The binder lies along a largely β-stranded surface of a DUF11 domain-containing protein from Alphaproteobacteria, covering exposed aromatic and aliphatic side chains, open backbone edges and the loops beside them.

The target's sequence is: MFNYLPRITRIIPAVIASSLLGAAAQADALTSNFSYRIVQPAADGGEELIERSSVRPGEVIQYRIRHENVSDEGLSGIVVMARVPQGASMTFGAQSTSVPAVFEVQAEMDPEQDGLEWSSLPAMRRVAGADGRMTQEPLPESEVTAVRWVLTEPLPAGESALNTYRVRVN

The starting design, an 84-residue minibinder, is: DEDEDEYYYDLGDKEELIEEVEREFRRRAARVVREFEEGRISEEEFRRRLQVVQQIRQSEQNWIKSELHFRRLLGRERRRRRRR

Structure prediction before any mutation:
Amino acid sequence: MFNYLPRITRIIPAVIASSLLGAAAQADALTSNFSYRIVQPAADGGEELIERSSVRPGEVIQYRIRHENVSDEGLSGIVVMARVPQGASMTFGAQSTSVPAVFEVQAEMDPEQDGLEWSSLPAMRRVAGADGRMTQEPLPESEVTAVRWVLTEPLPAGESALNTYRVRVN
Amino acid sequence: DEDEDEYYYDLGDKEELIEEVEREFRRRAARVVREFEEGRISEEEFRRRLQVVQQIRQSEQNWIKSELHFRRLLGRERRRRRRR
């Protein structure tokens, strides 16, 4: 393959590009609803999910993320992401999804690599020992910065996905 | 002697967080446009990939909502505890 010019300027017609980007931004095929509940012990030994406008250290919040496919086609490639807020810790194993999905957590897992990494659970991290050797240990719940569900099947037209996760207030 | 209000800090504003999401959306969308104009993907695939880029944008907006809601919940508790 041979280039005839030292530099080729690729010009995207502004009108066409703007129209395509504008149409995509205005035509939402997937709507979302974000809500939460506080998790409390119930008198029967189970759990009770309540609404409250404040939260205390040690309490557990269940975040709830519902997406609905409002288009007339199946949607593939859906990734649902949410943060673990600063000042809260993830509760491993308390997440749920109503659809086929892979669940992952984000954290600093290898100090010798720049950036945060994603992992399924159980998650591990590398730490330096007193002698400088790197060892692995379970990832602490307090290190998780975000979570995601990678849907493994299309979401059918008109269908919804409900994803939930829990955090504890530090 | 520290007051609980001294731990109430500004993590940046909502507008800045939203601007970052929009900036990333534009970057991802521009990449898809470039691939289409270079003939590497069909019109059907171009449209499909733009839909995925928009799905990511929505997910990132929900990401921001969880952080902002948590801060509001903590702020209300700190004010409530100060009342005697």

None of these binders has been made or tested, so every structure and outcome here is a prediction. The binder's third helix supplies most of the starting interface. Each round swaps binder residues on the running best, and the partners they touch belong to the target.

## Round 1: positions 76 and 77

R76 rests against target S53, while E77 lies on V55 and forms a salt bridge with R56. Do R76V and E77L together favour or disfavour binding?

They are predicted to disfavour it. No reliable pose emerges, perhaps because greasy side chains cannot satisfy this mostly polar loop.

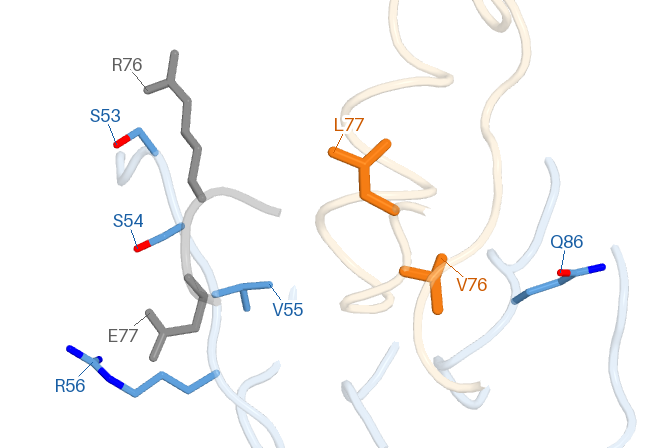
R76V and E77L, overlaid on the earlier pose near target S53, V55 and R56, with old side chains gray, new ones orange and target residues blue. Dashes in these pictures mark polar contacts in a single prediction; the description keeps to bonds found in a majority of the models.

## Round 2: positions 58, 59 and 70

Q58 and S59 hydrogen-bond to the target backbone at L30 and V79, respectively. F70 touches I61, P85, G87, A88 and V169. Do Q58Y, S59N and F70L bring a gain in affinity?

Yes, predicted affinity improves greatly, and this becomes the running best. Y58 keeps its bond and also lies across target L30, T31 and S32. N59 bonds to the backbone of both V79 and M81, while L70 settles on P85 and G87 as the pose shifts. Extra packing and backbone bonding plausibly help, though the swaps' shares cannot be separated.

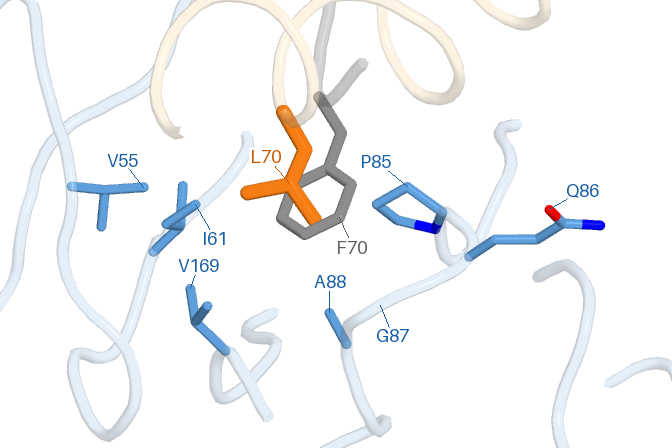
F70L beside target I61, P85, G87, A88 and V169.

## Round 3: positions 24, 27 and 81

E24 and R27 have no lasting target contact, and binder R81 lies against the similarly charged target R56. Is the E24Y, R27L, R81H variant a stronger binder?

No, it is predicted to be weaker. Y24 and L27 stay off the target, and H81 only grazes R56. Easing that repulsion ought to help, and new polar contacts appear at target D28 and A29, so the contacts leave this loss unexplained.

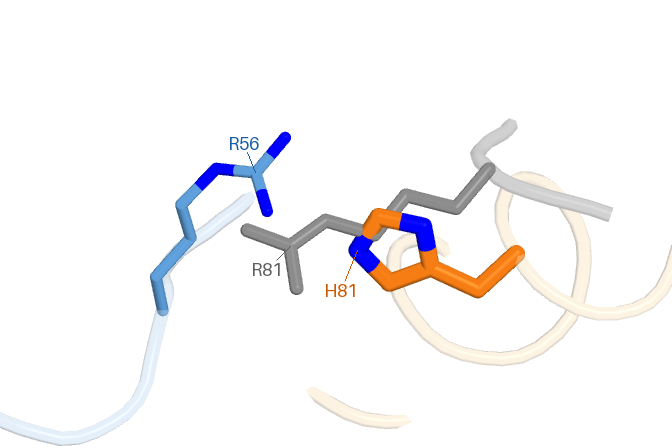
R81H next to target R56.

## Round 4: positions 9, 71 and 73

Y9 is away from the interface, R71 brushes target Q86, and L73 nestles among Y36, S53, S54 and V55. Is binding worse or better with Y9R, R71L and L73I?

Worse, by prediction. Neither R9 nor L71 holds a contact, and I73 keeps only S54 and V55. The pose shifts, and binder E77 loses a bond to target S54. Isoleucine, branching nearer the backbone, may fit this niche less well.

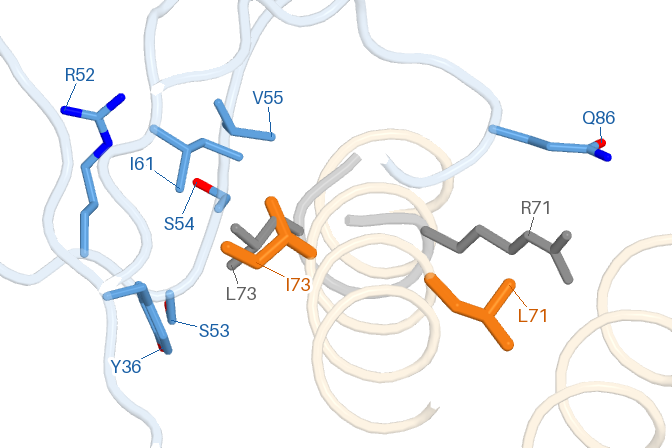
L73I and R71L near target Y36, S53, S54, V55 and Q86.

## Round 5: positions 58, 62 and 74

Y58 covers target L30 to S32, N62 lightly touches residues including F34 and M81, and L74 leans on V55. Would a variant with Y58R, N62K and L74A be preferred over the running best?

No, the running best is expected to bind far better. The variant finds no dependable pose. It likely suffers from trading away an aromatic ring and a leucine while bringing positive charges to an uncharged patch.

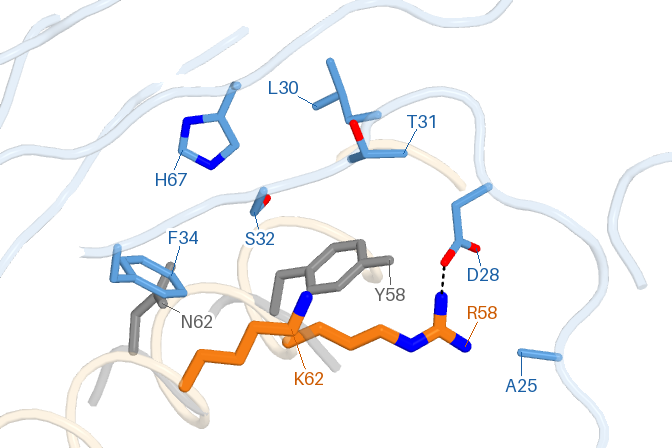
N62K and Y58R near target L30, T31, S32, F34 and H67.

## Round 6: positions 52 and 65

V52 makes no steady contact, and K65 lies on target F34. Do V52E and K65L help or hinder binding?

They are predicted to hinder it. E52 stays clear and L65 still meets F34, but the pose moves and binder S66 leaves target R83. Lysine's long hydrocarbon stem may already supply the packing that leucine offers.

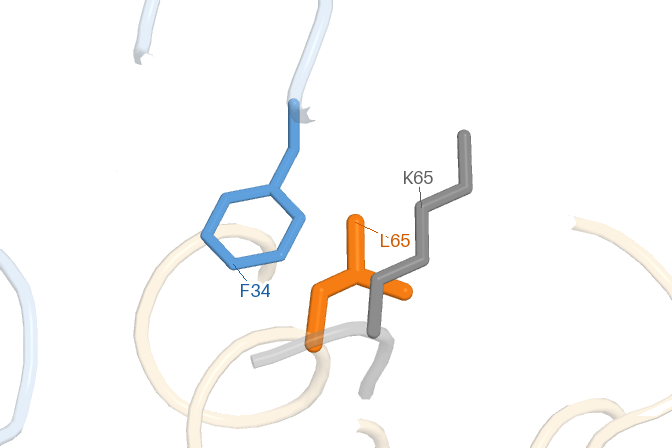
K65L beside target F34.

## Round 7: positions 21 and 48

Neither V21 nor R48 touches the target consistently. Do V21L and R48I raise affinity?

No, predicted affinity drops sharply, and the pose becomes uncertain. No direct contact accounts for this, although the swaps might disturb the binder's own helix packing.

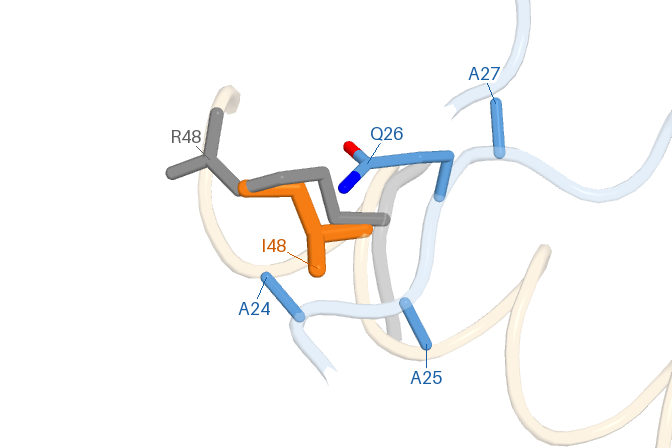
R48I, overlaid on the earlier pose near target A24 to A27.

## Round 8: positions 76 and 77

R76 touches target S53, and E77 now bonds to S54 as well as pairing with R56. Does the R76N, E77Q variant bind more strongly?

Yes, it is modelled as stronger and becomes the running best. N76 bonds to the S53 backbone, and Q77 keeps the S54 bond without the salt bridge. In the shifted pose, binder R57 pairs with target D28, and binder R81 no longer crowds R56. Taken with round 1, this suggests that the loop values hydrogen bonding and can do without the charge pair.

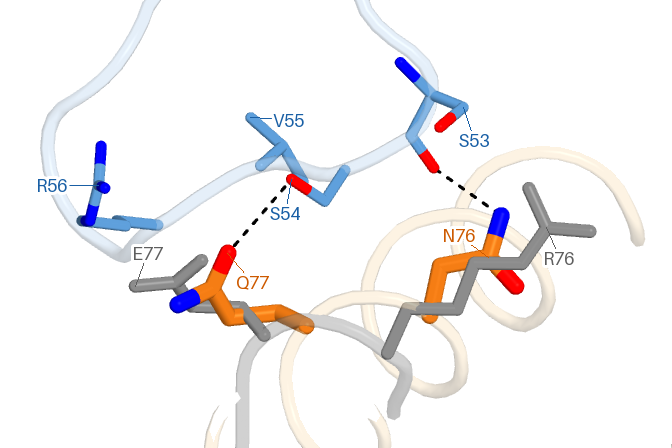
E77Q and R76N along target S53 to R56.

## Round 9: positions 54 and 73

Q54 skims target D28, A29 and L30, while L73 occupies its niche by Y36 and V55. Is binding better or worse with Q54R and L73W?

Far worse in the model, with no trustworthy pose. Tryptophan may be too bulky for the niche, but the arginine could equally be responsible.

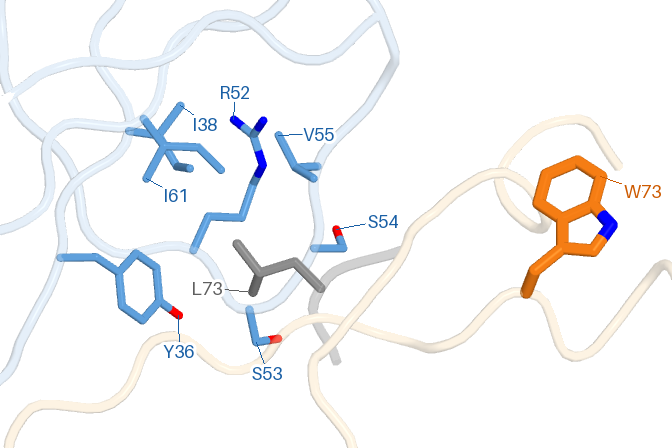
L73W, overlaid on the earlier pose among target Y36, S53, S54 and V55.

## Round 10: positions 54, 58 and 65

Q54 lies lightly by target D28 to L30, Y58 spans L30 to S32, and K65 meets F34. Would Q54R, Y58Q and K65N be preferred for engaging the target?

No, the running best is predicted to bind much better. R54 bonds to the target's Q26 backbone, N65 stays on F34, and Q58 turns toward V79 and V80. Binder Q55, W63 and L70 each lose a contact. Giving up the tyrosine's broad packing is one likely cost.

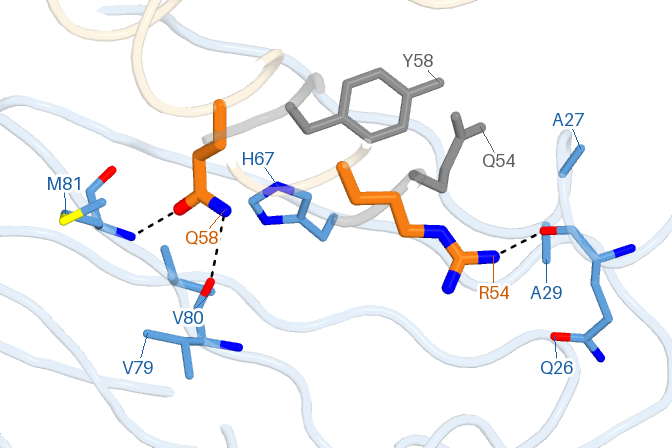
Y58Q and Q54R near target Q26, V79 and V80.

## Round 11: positions 54 and 69

Q54 has only its glancing contacts around target A29, whereas H69 packs against Y36 and Y63 and hydrogen-bonds to the latter. Do Q54G and H69Q favour binding?

They strongly disfavour it, by prediction, leaving no convincing pose. Glycine tends to loosen a helix, and glutamine has no ring to set against the tyrosines. Either could matter.

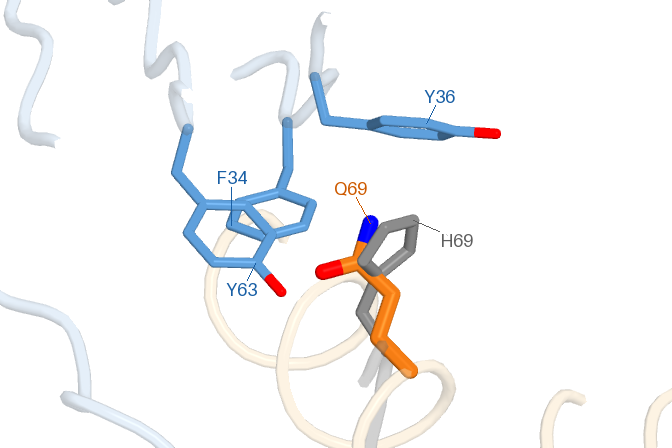
H69Q, overlaid on the earlier pose by target F34, Y36 and Y63.

## Round 12: positions 70, 73 and 80

L70 touches target P85, G87 and V169, L73 sits between Y36 and the S53 loop, and R80 bonds to S53 and S54. Do L70Y, L73V and R80Y gain affinity?

No, they reduce computed affinity. Y70 reaches I61 and A88, but V73 retains only V55 and Y80 hardly meets S53. The pose shifts and binder Q77 loses its S54 bond, so a looser grip on this loop probably outweighs the added contacts.

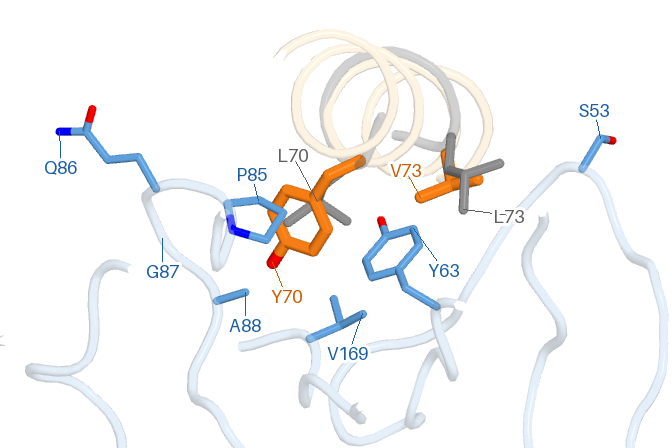
L70Y and L73V near target S53, P85, G87, A88 and V169.

## Round 13: positions 50 and 66

L50 just reaches target A24. S66 touches F34 and R83 and bonds to the R83 backbone. Is the L50F, S66P variant a stronger binder?

Yes, it is predicted to be stronger, and both swaps join the running best. F50 rests on target A27. P66 packs among F34, Y63 and P85, and its backbone bonds to Y63. Binder N62 trades a bond to S32 for one to the M81 backbone. Proline usually strains a helix, but its ring may suit this hydrophobic hollow, and F50 may also contribute.

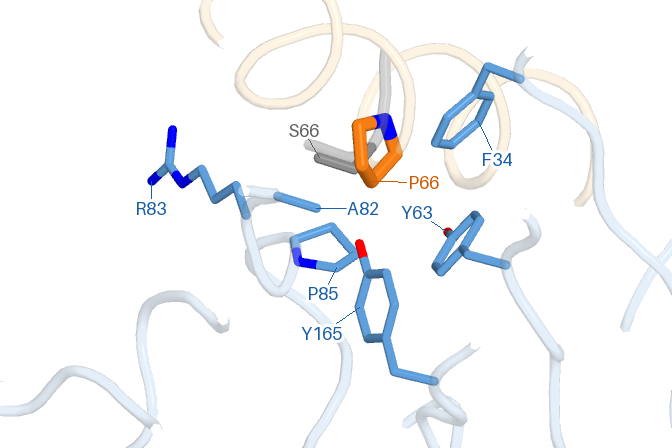
S66P among target F34, Y63, R83 and P85.

## Round 14: positions 63 and 80

Binder W63 covers target M81, A82, R83 and A146, while R80 bonds to S53 and S54. Is binding worse or better with W63Q and R80L?

Neither; predicted binding is about the same, so the running best stays. Both new side chains make only faint contact, and binder N62 loses its M81 bond. The contacts do not explain why so little changes.

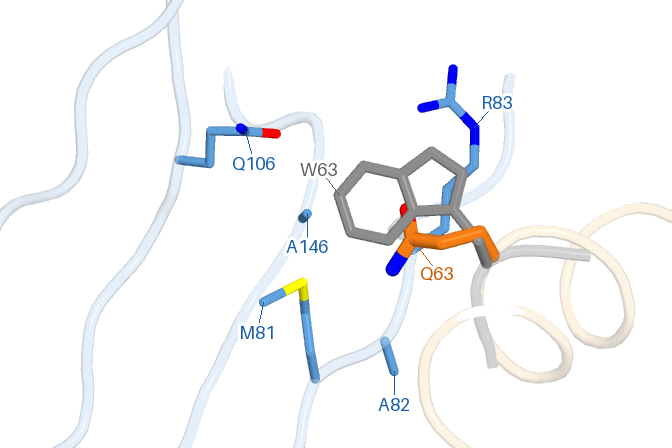
W63Q beside target M81, A82, R83 and A146.

## Round 15: positions 63 and 67

W63 again starts on target M81 to R83 and A146, and E67 leans on P85. Would the W63Q, E67Q variant be preferred over the running best?

No, it is predicted to bind far less well, with no settled pose. Because W63Q was tolerated alongside R80L, suspicion falls on E67Q or on this particular pairing.

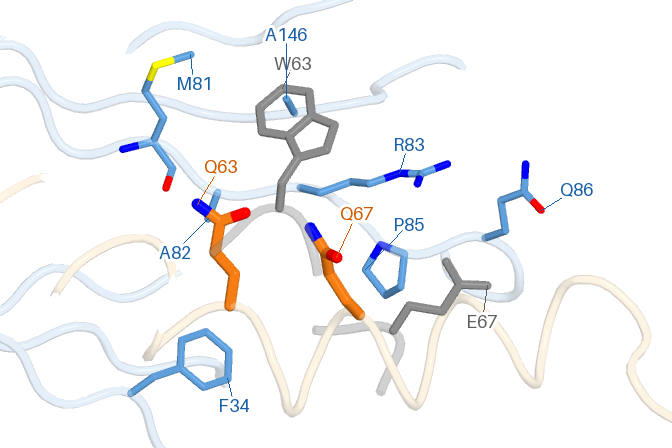
W63Q and E67Q, overlaid on the earlier pose near target M81, R83, P85 and A146.

## Round 16: positions 59, 66 and 73

N59 bonds to the target backbone at V79 and M81, P66 sits among F34, Y63 and P85, and L73 lies by Y36 and S53 to V55. Do N59D, P66L and L73M favour or disfavour binding?

They heavily disfavour it in the model, and no clear pose remains. Aspartate cannot donate hydrogen bonds as asparagine does, and the other swaps may upset close fits.

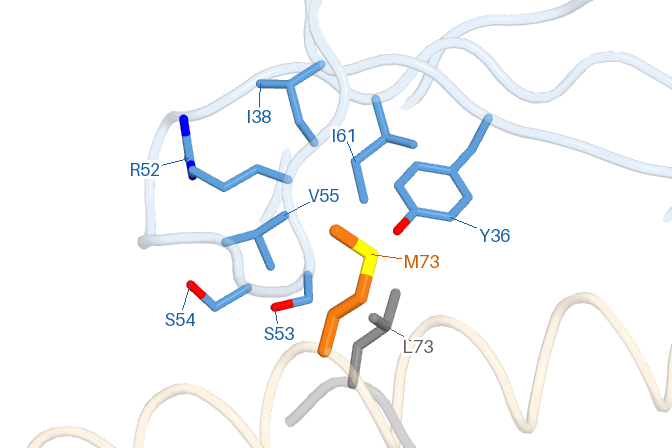
L73M among target Y36, S53, S54 and V55.

## What this target wants

The best design comes from round 13 and is predicted to bind far better than the start, with a confidently modelled interface. It carries L50F, Q58Y, S59N, S66P, F70L, R76N and E77Q.

Its sequence is: DEDEDEYYYDLGDKEELIEEVEREFRRRAARVVREFEEGRISEEEFRRRFQVVQQIRYNEQNWIKPELHLRRLLGNQRRRRRRR

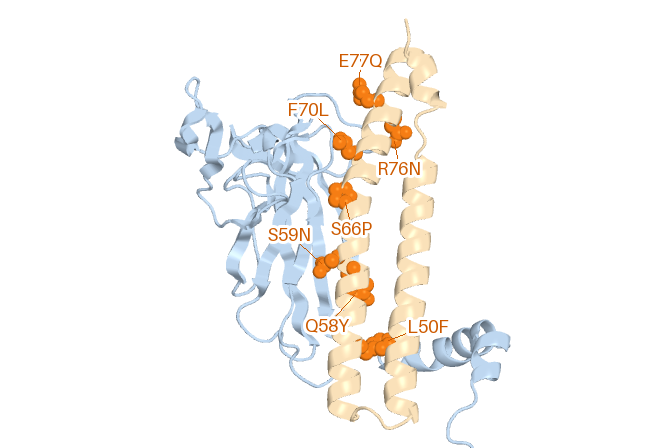
The final complex, with the target pale blue, the binder pale orange and side chains changed from the start as orange spheres.

The predictions favour one long helix that combines fitted hydrophobic side chains with neutral hydrogen-bonding ones. On the binder, that means aromatics at 50 and 58, against target A27 and L30 to S32, proline at 66 by F34, histidine at 69 by Y36, and leucines at 70 and 73, by P85 and V55. Amides at 54, 55, 59 and 62 engage the target's backbone, and those at 76 and 77 hold S53 and S54. W63 and R80 appear replaceable, at least together.

The predictions argue against making 76 and 77 both greasy, removing the ring at 58, replacing Q54 or L73, or assuming that residues away from the target are free to change. Since every swap came with others, these preferences rest on combinations rather than on any single residue.